# Reading a Nanobody Interface on an Arginine-Lined Strand

An arginine on an exposed strand gives this site its character: a long, positively charged side chain that can pair with acids and also lie flat against aromatic rings. The target is a PilZ domain-containing protein from *Terriglobus roseus*, and the binder is a nanobody. No binding has been measured here: every structure and every effect below is a computed prediction.

Target sequence: MADKFQHEPAQPQIRLQGFTHSQHAVLLPRLTRAIDVAGGWVLRRRVLSATAVELSIELQFPALPEIYGALLGCGLQLTRDSHHALSERCNCSLHMRPRRGTSSYLLIRLEVHFRPEPIQPLDPTRP

Starting nanobody: QVQLVESGGGLVQAGGSLRLSCAASGFTLSEYSNYWYRQAPGKEREWVAAISVFYGSAEYADSVKGRFTISRDNAKNTVYLQMNSLKPEDTAVYYCYVRDGGRYWGQGTQVTVSA

Predicted structure:
């Protein structure tokens, strides 16, 4: 069959979490466009809860730094573990950059959590 | 189980129109970016159109821009390809496609455009 229309399915998977105060209807289209411009594409959006979705994002490994920048540029607040995972793999992407004519695909599973803007705090006391 | 079923193909004269349908079962099609591919006799399968999982953003191969329109009806769990101003070069088996780690192809529907 036409190999150029299919990818190798077995590829490394990264799980990320991020939060936003942006509305679902504003953030998700903007994020999808930014991911596309950065050299990735969204395969699927799965509803996790009333306030969370998961995006499945496919990209070639060398595009990972651009994808990281796209997530930040849309204002998504990534968890520390997510920042660490992306930073570590961006370093590997730079050092493991494939030679011309070879590349590998990466699958990102990104949880986006939608939080309302904080109302002016009245003095929330922590326990 | 997951299934994609294409329909609406047939024989049409050049300049004519067809609308292809792809009905999904076993999953919710609006959760996925949806794609149309085609394969002409003796050629490799080629991408034709995509509709984004978000807000109906569409992209097209240069050879079909302005003539083909991809759309989705979420209530019917169906994606469509409206093909206008058909040319003999559009003759192919047309396939519906989605992926998320795994890959899911329909069985295809034949489109034949006579001169």
């Amino acid at each position: 069959m036409a190999d150029k229309f299919q990818h190798e399915p077995a590829q490394p998977q990264i799980r990320l979490q991020g939060f936003t105060h942006s509305q679902h209807a504003v953030l998700l289209p903007r994020l999808t466009r930014a991911i596309d411009v950065a050299g990735g594409w969204v395969l699927r959006r799965r509803v996790l809860s009333a306030t969370a979705v998961e995006l499945s994002i496919e990209l070639q490994f060398p595009a990972l730094p651009e994808i990281y920048g796209a997530l930040l540029g849309c204002g998504l607040q990534l968890t520390r573990d997510s920042h660490h995972a992306l930073s570590e793999r961006c370093n590997c992407s730079l050092h493991m950059r494939p030679r011309r004519g070879t590349s590998s695909y990466l699958l990102i599973r990104l949880e986006v959590h939608f939080r309302p803007e904080p109302i002016q705090p009245l003095d929330p006391t922590r326990p | 189980q997951v299934q994609l079923v294409e329909s609406g193909g047939g024989l049409v004269q050049a300049g004519g129109s067809l609308r292809l349908s792809c009905a999904a079962s076993g999953f919710t099609l609006s959760e996925y970016s949806n794609y149309w591919y085609r394969q002409a006799p003796g050629k490799e399968r080629e991408w034709v159109a995509a509709i984004s999982v978000f807000y109906g953003s569409a992209e097209y191969a240069d050879s079909v821009k302005g003539r083909f329109t991809i759309s989705r009806d979420n209530a019917k769990n169906t994606v469509y390809l409206q093909m206008n101003s058909l040319k003999p070069e559009d003759t192919a088996v047309y396939y519906c496609y989605v992926r998320d780690g795994g890959r899911y192809w329909g069985q295809g529907t034949q489109v034949t455009v006579s001169a």

Numbering runs sequentially along each chain, not by an antibody scheme.

## The strand, the helix and the loops around them

The arginine is target Arg44. In the starting model, binder Glu31 and Asp100 form salt bridges with it, and binder Tyr32 lies against it. Next to it, binder Ser33 pairs with the strand at Val42 and Leu43. CDR2 reaches across to a target helix containing Leu28, Pro29, Thr32 and Asp36, while CDR3 extends towards His7 and Pro9.

The first mutant carries four edits: Tyr35Lys, Val53Glu, Phe54Ile and Arg103Tyr. In the starting design, Tyr35 lightly touches target Trp41 and Leu43. Val53 rests on Val42 and Arg45, and Phe54 covers Leu28, Thr32, Arg45 and Leu55. Arg103 hydrogen-bonds to the backbone of His7 and sits against Pro9. The combination is predicted to be strongly deleterious, so the starting design remains the current lead. The model finds no reliable docked arrangement, which leaves no new contacts to read. Losing the aromatic ring at 35 may contribute, but four simultaneous edits cannot be separated.

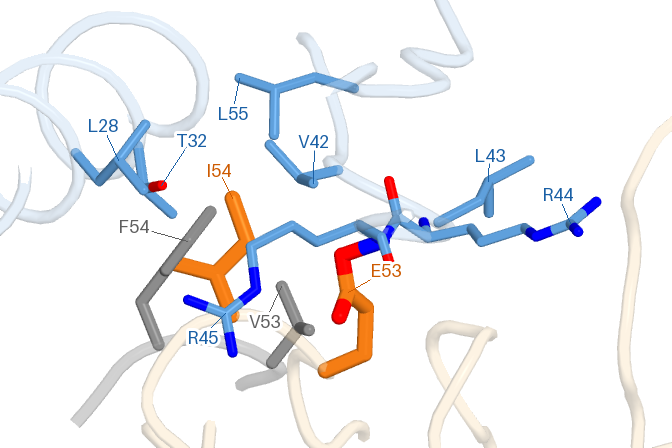
Val53Glu and Phe54Ile near target Leu28, Thr32, Val42, Arg44 and Arg45, with old side chains gray, new ones orange and target residues blue. Dashes in these pictures mark polar contacts in a single prediction; the discussion ignores those that don't recur across predictions.

The next mutant pairs Tyr35Ile with Phe54Trp. The old residues are the same Tyr35, near Trp41 and Leu43, and the same Phe54, spread over the helix and Arg45. The mutant ranks far lower in the predictions, and the starting design stays in the lead. Again the docking is too uncertain to assign contacts. Isoleucine is greasy but has neither the ring nor the hydroxyl of tyrosine, a plausible part of the loss; the larger ring at 54 may also matter.

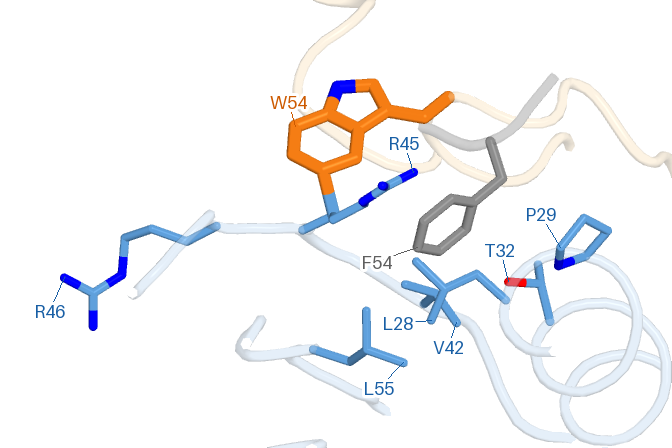
Phe54Trp beside target Leu28, Pro29, Thr32, Val42 and Arg45.

Now consider Tyr32Arg with Tyr55Asp. Tyr32, in CDR1, lies on target Arg44; Tyr55, in CDR2, packs against Pro29 on the helix. This mutant is expected to be a far weaker binder, and the lead is unchanged. No dependable interface emerges from the model. A likely contributor is charge: arginine at 32 would bring a second positive group towards Arg44. The share due to aspartate at 55 remains unknown.

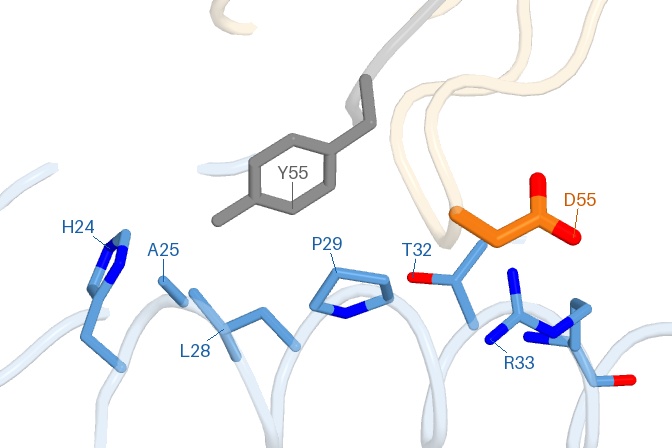
Tyr55Asp, laid onto the earlier design's pose, near target Leu28, Pro29, Thr32 and Arg33.

Phe54Leu and Ser57Arg come next, both in CDR2. Phe54 still covers Leu28, Thr32, Arg45 and Leu55, whereas Ser57 has no steady contact with the target. Together the edits are predicted to be beneficial, and both are carried forward in a new current lead. Leu54 keeps its contacts with Leu28, Thr32 and Arg45 but gives up Leu55. Arg57 forms a salt bridge with target Asp36. Elsewhere, Ser52 meets Trp41 and Glu59 meets Phe5, while Tyr37 loses its packing on Phe5. The new pairing of opposite charges probably helps, although the pair of edits does not isolate it.

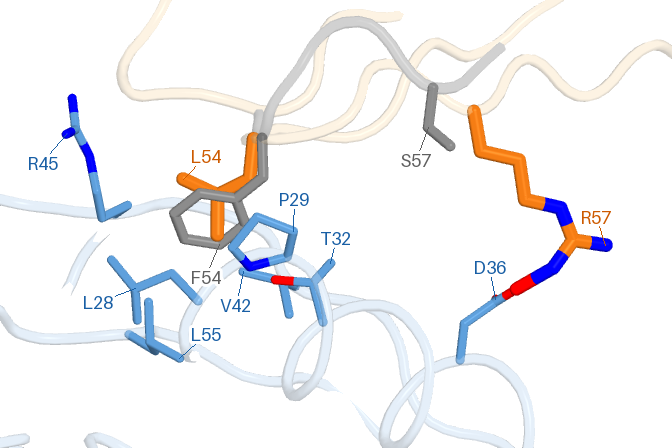
Phe54Leu and Ser57Arg facing target Leu28, Thr32, Asp36 and Arg45.

## The tip of CDR2 and the strand pairing of CDR1

On this lead, a mutant combines Val53Leu with Gly56Asp. Val53 packs on target Val42; Gly56 touches nothing steadily. The result is a large predicted loss, so neither edit is kept. Leu53 actually gains contacts, reaching Val42, Arg44 and Arg45, while Asp56 makes none. But the whole pose shifts: Ser33 loses its packing on Trp41 and Leu43, and Tyr35 loses Phe5. One inference is that the larger side chain at 53 pushes the loop out of place, a reminder that more contacts at one position can cost contacts elsewhere.

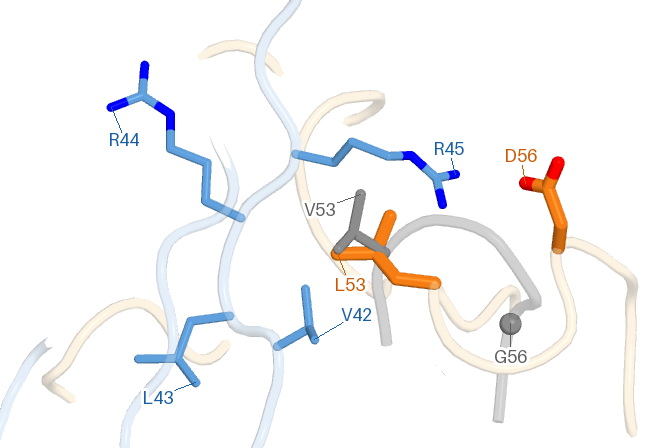
Val53Leu and Gly56Asp, with target Val42, Leu43, Arg44 and Arg45.

Val53Ile and Leu54Phe form the next pair. Val53 again sits on Val42, and Leu54 packs against Leu28, Thr32 and Arg45. The mutant is predicted to be highly damaging, and the lead stands. Its docking is unresolved. Phenylalanine at 54 is present in the starting design, so that residue is not always incompatible with a confident interface. Extra bulk at 53 is one possible cause, but the combination leaves the question open.

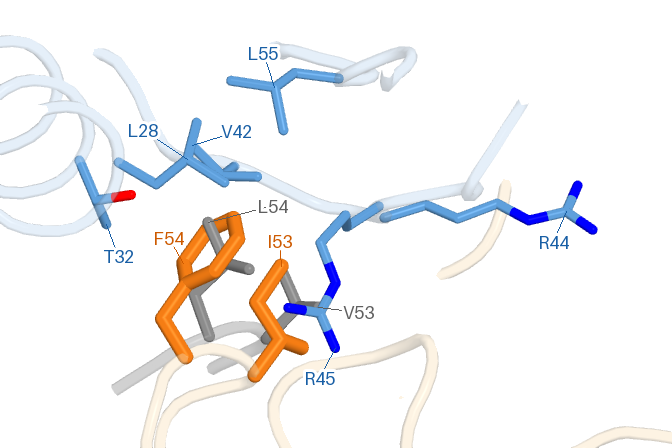
Val53Ile and Leu54Phe near target Leu28, Thr32, Val42 and Arg45.

Tyr32Leu and Ser33Thr move the focus to CDR1. In the lead, Tyr32 both hydrogen-bonds to Arg44 and packs on it. Ser33 packs on Trp41 and Leu43, uses its side chain to hydrogen-bond to the backbone of Val42, and forms a backbone-to-backbone hydrogen bond with Leu43. This mutant ranks far below the lead, which is retained. The model cannot place it with confidence. Leucine has no aromatic ring to lay against Arg44, which may explain part of the drop; the contribution of the extra methyl group at 33 is unclear.

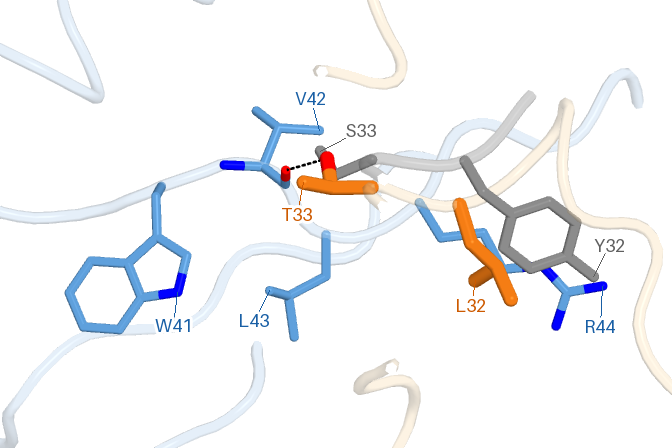
Tyr32Leu and Ser33Thr along target Trp41, Val42, Leu43 and Arg44.

## CDR3 joins the arginines

Tyr35Leu is now combined with Asp100Leu. Tyr35 packs on Phe5 and Trp41 and hydrogen-bonds to Trp41. Asp100, in CDR3, packs on Arg44, forms salt bridges with Arg44 and Arg109, and hydrogen-bonds to Ser56, despite lying near the like-charged target Glu54. The pair is expected to be a much weaker binder, so the lead does not change. No trustworthy pose remains. Leucine at 100 removes the negative charge that answers two arginines, a reasonable explanation, though the edit at 35 could be just as costly.

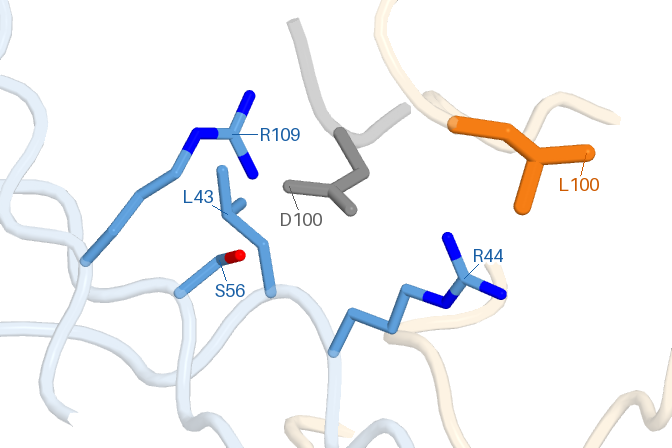
Asp100Leu, laid onto the earlier design's pose, near target Arg44, Ser56 and Arg109.

Four edits follow together: Asn34Ala, Gly56Asp, Gly101Ile and Gly102Arg. Asn34, Gly56 and Gly102 have no steady target contact, and Gly101 only skims Leu107 and Arg109. This mutant is predicted to be advantageous, and all four edits enter the new current lead. Ile101 now packs on target Gln13, and Trp47 gains Met1; positions 34, 56 and 102 remain without steady contacts. Isoleucine offers a surface that glycine lacks, a possible source of the gain. Aspartate at 56 is acceptable in this company, so it need not be harmful in itself.

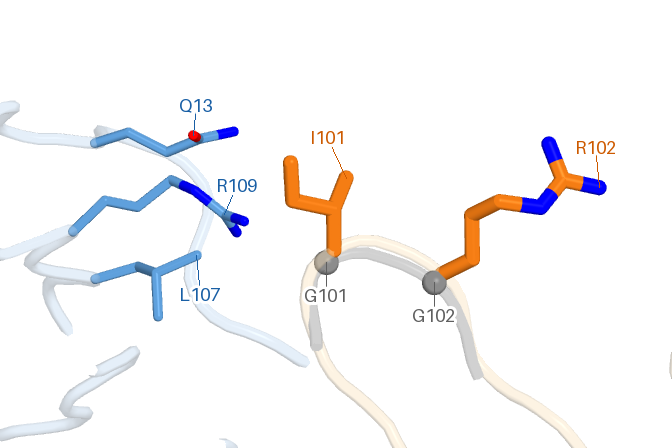
Gly101Ile and Gly102Arg near target Gln13, Leu107 and Arg109.

## The helix-facing side of CDR2

The next mutant changes Tyr32Trp, Leu54Thr, Tyr55Phe and Arg57Glu. Tyr32 hydrogen-bonds to and packs on Arg44, while Leu54 packs on Thr32 and Arg45. Tyr55 packs on Thr32 and Arg33 and hydrogen-bonds to Asp36, and Arg57 forms a salt bridge with Asp36. The set is predicted to be neutral, and the lead is kept. Trp32 still packs on Arg44 without the hydrogen bond. Thr54 meets Thr32 and Val42, and Phe55 keeps Thr32 and Arg33 but loses Asp36. Glu57 pairs with Arg33 instead, though it lies near the like-charged Asp36. Tyr35 and Val53 also gain contacts with Trp41 and Arg45, respectively. Swapping one salt bridge for another may help the gains and losses balance.

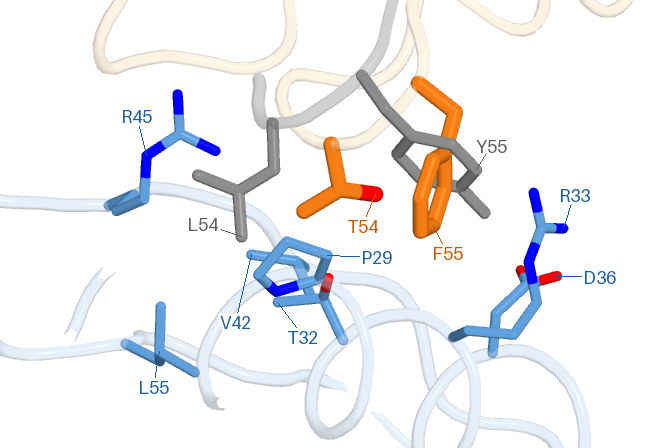
Leu54Thr and Tyr55Phe near target Thr32, Arg33, Asp36 and Val42.

Thr28Ser and Tyr55Gly are tested together. Thr28 has no steady target contact; Tyr55 has the packing and the Asp36 hydrogen bond just described. The mutant ranks higher than the lead in the predictions, and both edits are carried forward. Neither Ser28 nor Gly55 touches the target steadily. Leu54 gains Pro29 but loses Arg45, and Arg57 now packs on Asp36 as well as pairing with it. Removing the bulky ring may let these neighbours settle differently, but the contacts alone do not explain the gain.

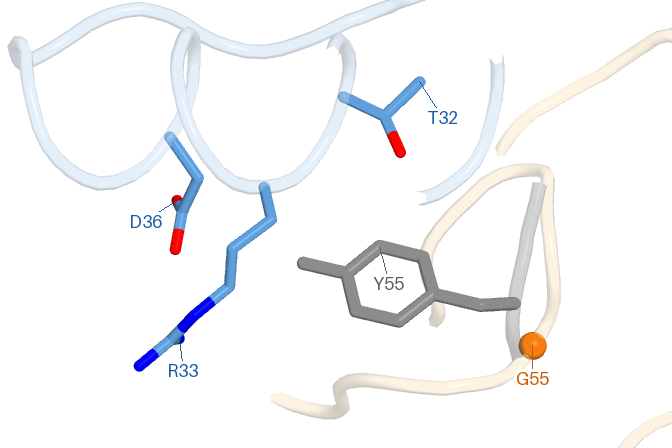
Tyr55Gly facing target Thr32, Arg33 and Asp36.

Val53Asp and Glu59Ala are next. Val53 sits on Val42. Glu59 forms a salt bridge with target Lys4 and packs on Phe5, although it is also near the like-charged Asp36. A large loss is predicted, and the lead remains in place. The modelled complex is no longer well defined. Alanine at 59 cannot pair with Lys4, a likely cost, but aspartate at 53 changes the interface too.

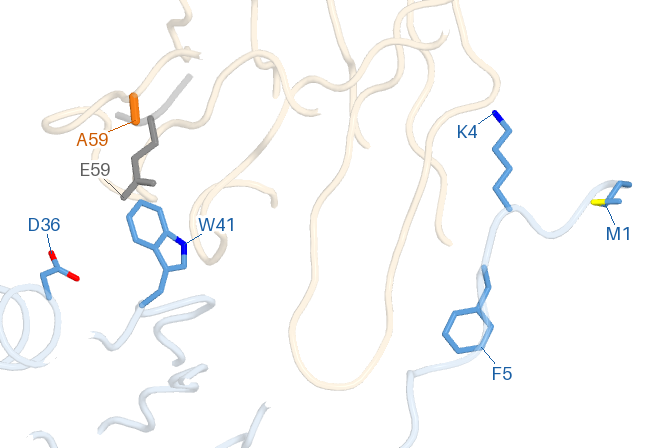
Glu59Ala near target Lys4, Phe5, Asp36 and Trp41.

## The floor of the site and the reach of CDR3

A four-part mutant combines Ala50Gly, Ile51Val, Asp100Ser and Arg103Glu. Ala50 packs on Phe5 and Trp41, and Ile51 only grazes Trp41. Asp100 packs on and forms a salt bridge with Arg44, while Arg103 rests on Pro9. Together the edits are predicted to be severely deleterious, leaving the lead as it was. No secure contacts can be listed. Serine at 100 is polar but uncharged, so the lost salt bridge is a sensible suspect among four changes.

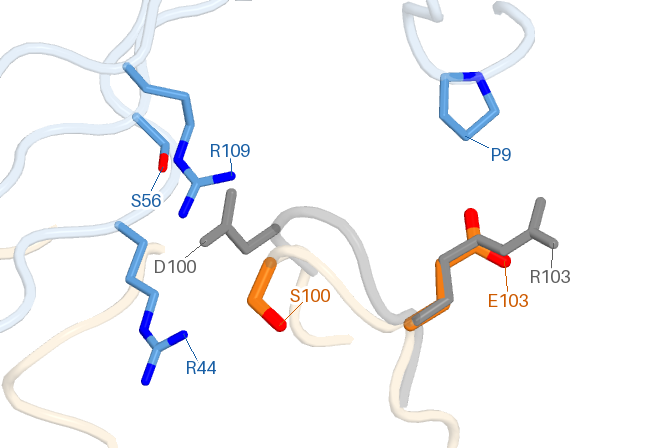
Asp100Ser and Arg103Glu, laid onto the earlier design's pose, near target Pro9, Arg44 and Arg109.

Ser33Glu, Ala50Val, Ile51Thr and Leu54Ile make up the following mutant. Ser33 packs on Trp41 and Leu43 and holds its two hydrogen bonds to the strand. Ala50 covers Phe5 and Trp41, Ile51 grazes Trp41, and Leu54 meets Pro29 and Thr32. This version is expected to bind far more weakly, and none of its edits is adopted. The model offers no firm pose. Glutamate is larger than serine and charged, a poor match for a small residue beside Trp41 and Leu43, though the other edits may share the blame.

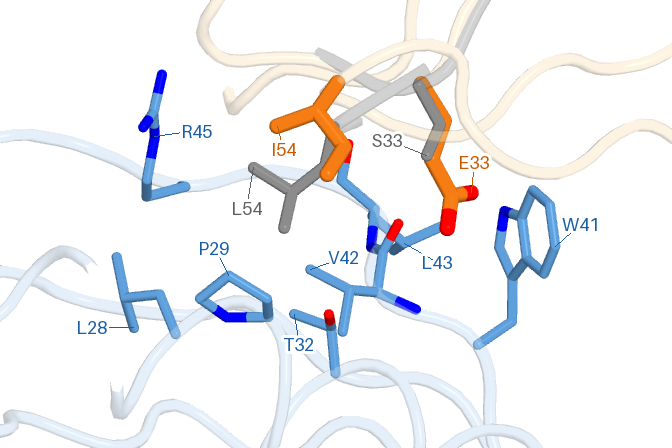
Ser33Glu and Leu54Ile, laid onto the earlier design's pose, near target Pro29, Thr32, Trp41 and Leu43.

Tyr32Leu returns, now with Tyr35Lys. Tyr32 hydrogen-bonds to and packs on Arg44; Tyr35 packs on Phe5 and hydrogen-bonds to Trp41. The mutant falls far below the lead in predicted rank, and the lead holds. Its pose cannot be trusted. Both edits remove aromatic rings from the centre of the interface, which probably matters, but their separate effects are hidden.

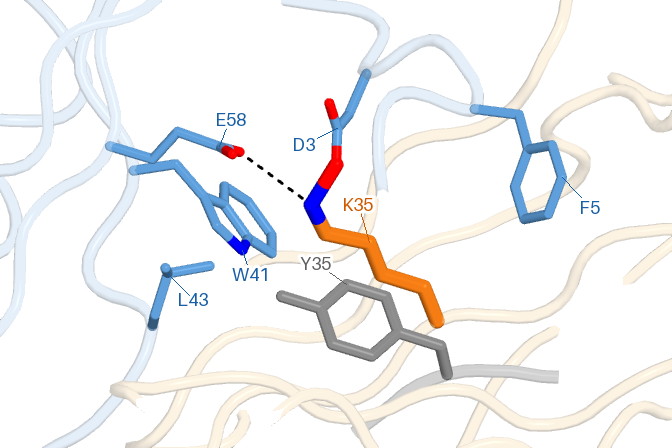
Tyr35Lys near target Phe5, Trp41 and Leu43.

## The outer edge of CDR3 and the middle of CDR2

Ile101Glu and Arg102Glu alter the edge of CDR3. Ile101 lightly touches Gln13, Leu107 and Arg109, and Arg102 has no steady contact. The pair is predicted to be tolerated, with essentially no change in rank, and the lead is retained. Glu101 packs on and forms a salt bridge with Arg109, and Asp100 pairs with Arg109 too; Glu102 remains free of the target. The added charge pairing does not translate into a predicted gain, and the contacts do not show why.

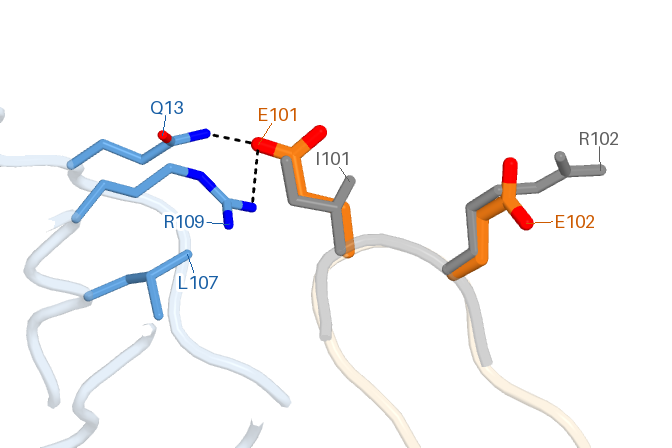
Ile101Glu and Arg102Glu near target Gln13, Leu107 and Arg109.

Ser52Phe is joined by Arg57His. Ser52 packs on Trp41; Arg57 packs on and forms a salt bridge with Asp36, although Arg33 is nearby. The mutant is predicted to be strongly damaging, and neither edit is kept. Phe52 only grazes Trp41 and Val42, and His57 has no steady contact. Val53 gains Arg44, but Ser33 loses its packing on Trp41, Tyr35 loses its hydrogen bond to Trp41, and the backbone of binder Arg45 loses its hydrogen bond to Gln6. The bulk of phenylalanine may disturb this close fit, while the lost salt bridge offers a second possible cause.

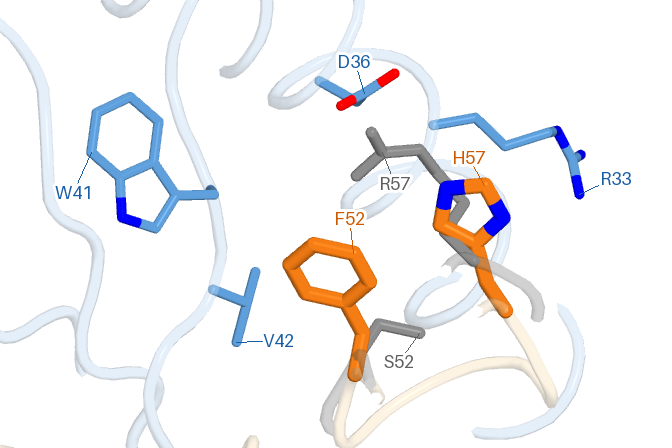
Ser52Phe and Arg57His near target Arg33, Asp36, Trp41 and Val42.

## The whole interface

The best design overall is the mutant that introduced Thr28Ser and Tyr55Gly on top of the earlier retained edits. It is predicted to be a far stronger binder than the starting design, with a confidently modelled interface.

Final nanobody: QVQLVESGGGLVQAGGSLRLSCAASGFSLSEYSAYWYRQAPGKEREWVAAISVLGDRAEYADSVKGRFTISRDNAKNTVYLQMNSLKPEDTAVYYCYVRDIRRYWGQGTQVTVSA

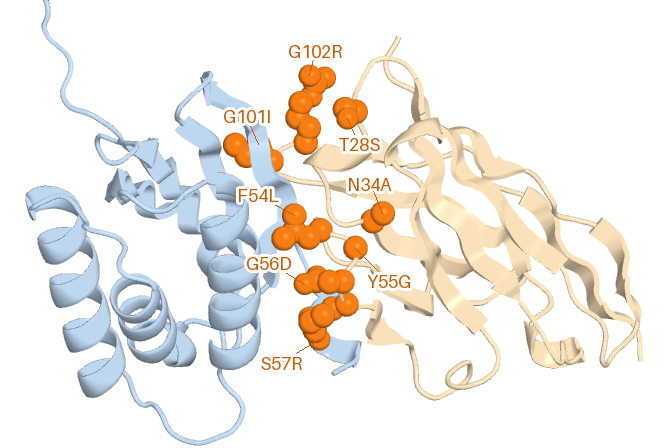
The whole final complex, with the target pale blue, the binder pale orange, and the side chains that differ from the start as orange spheres.

## What this target wants from a binder

The predictions favor acids facing the target's arginines. Glu31 and Asp100 both pair with Arg44, and the mutants that replace Asp100 with leucine or serine rank far lower, always alongside other edits. At 32, an aromatic residue looks best: tyrosine serves well and tryptophan is tolerated in a neutral combination, while mutants with leucine or arginine fare badly.

Around Trp41 and Phe5, the predictions favor keeping Tyr35, small Ser33, Ala50 and Ser52, and compact Val53. Every mutant that alters any of these ranks far lower, though none tests such a position alone.

Towards the helix, Arg57 suits Asp36, though glutamate can pair with Arg33 in a neutral combination. Leu54 works well, but threonine is tolerated and phenylalanine is context-dependent. Position 55 needs no contact of its own: glycine appears in the best design. Glu59 is worth keeping opposite Lys4, and Arg103 beside Pro9, with the caution that both were tested only in company. The edge of CDR3 at 101 and 102 is more permissive.

Above all, the predictions advise against adding bulk along the strand, removing the central tyrosines, or giving up the acid that faces Arg44.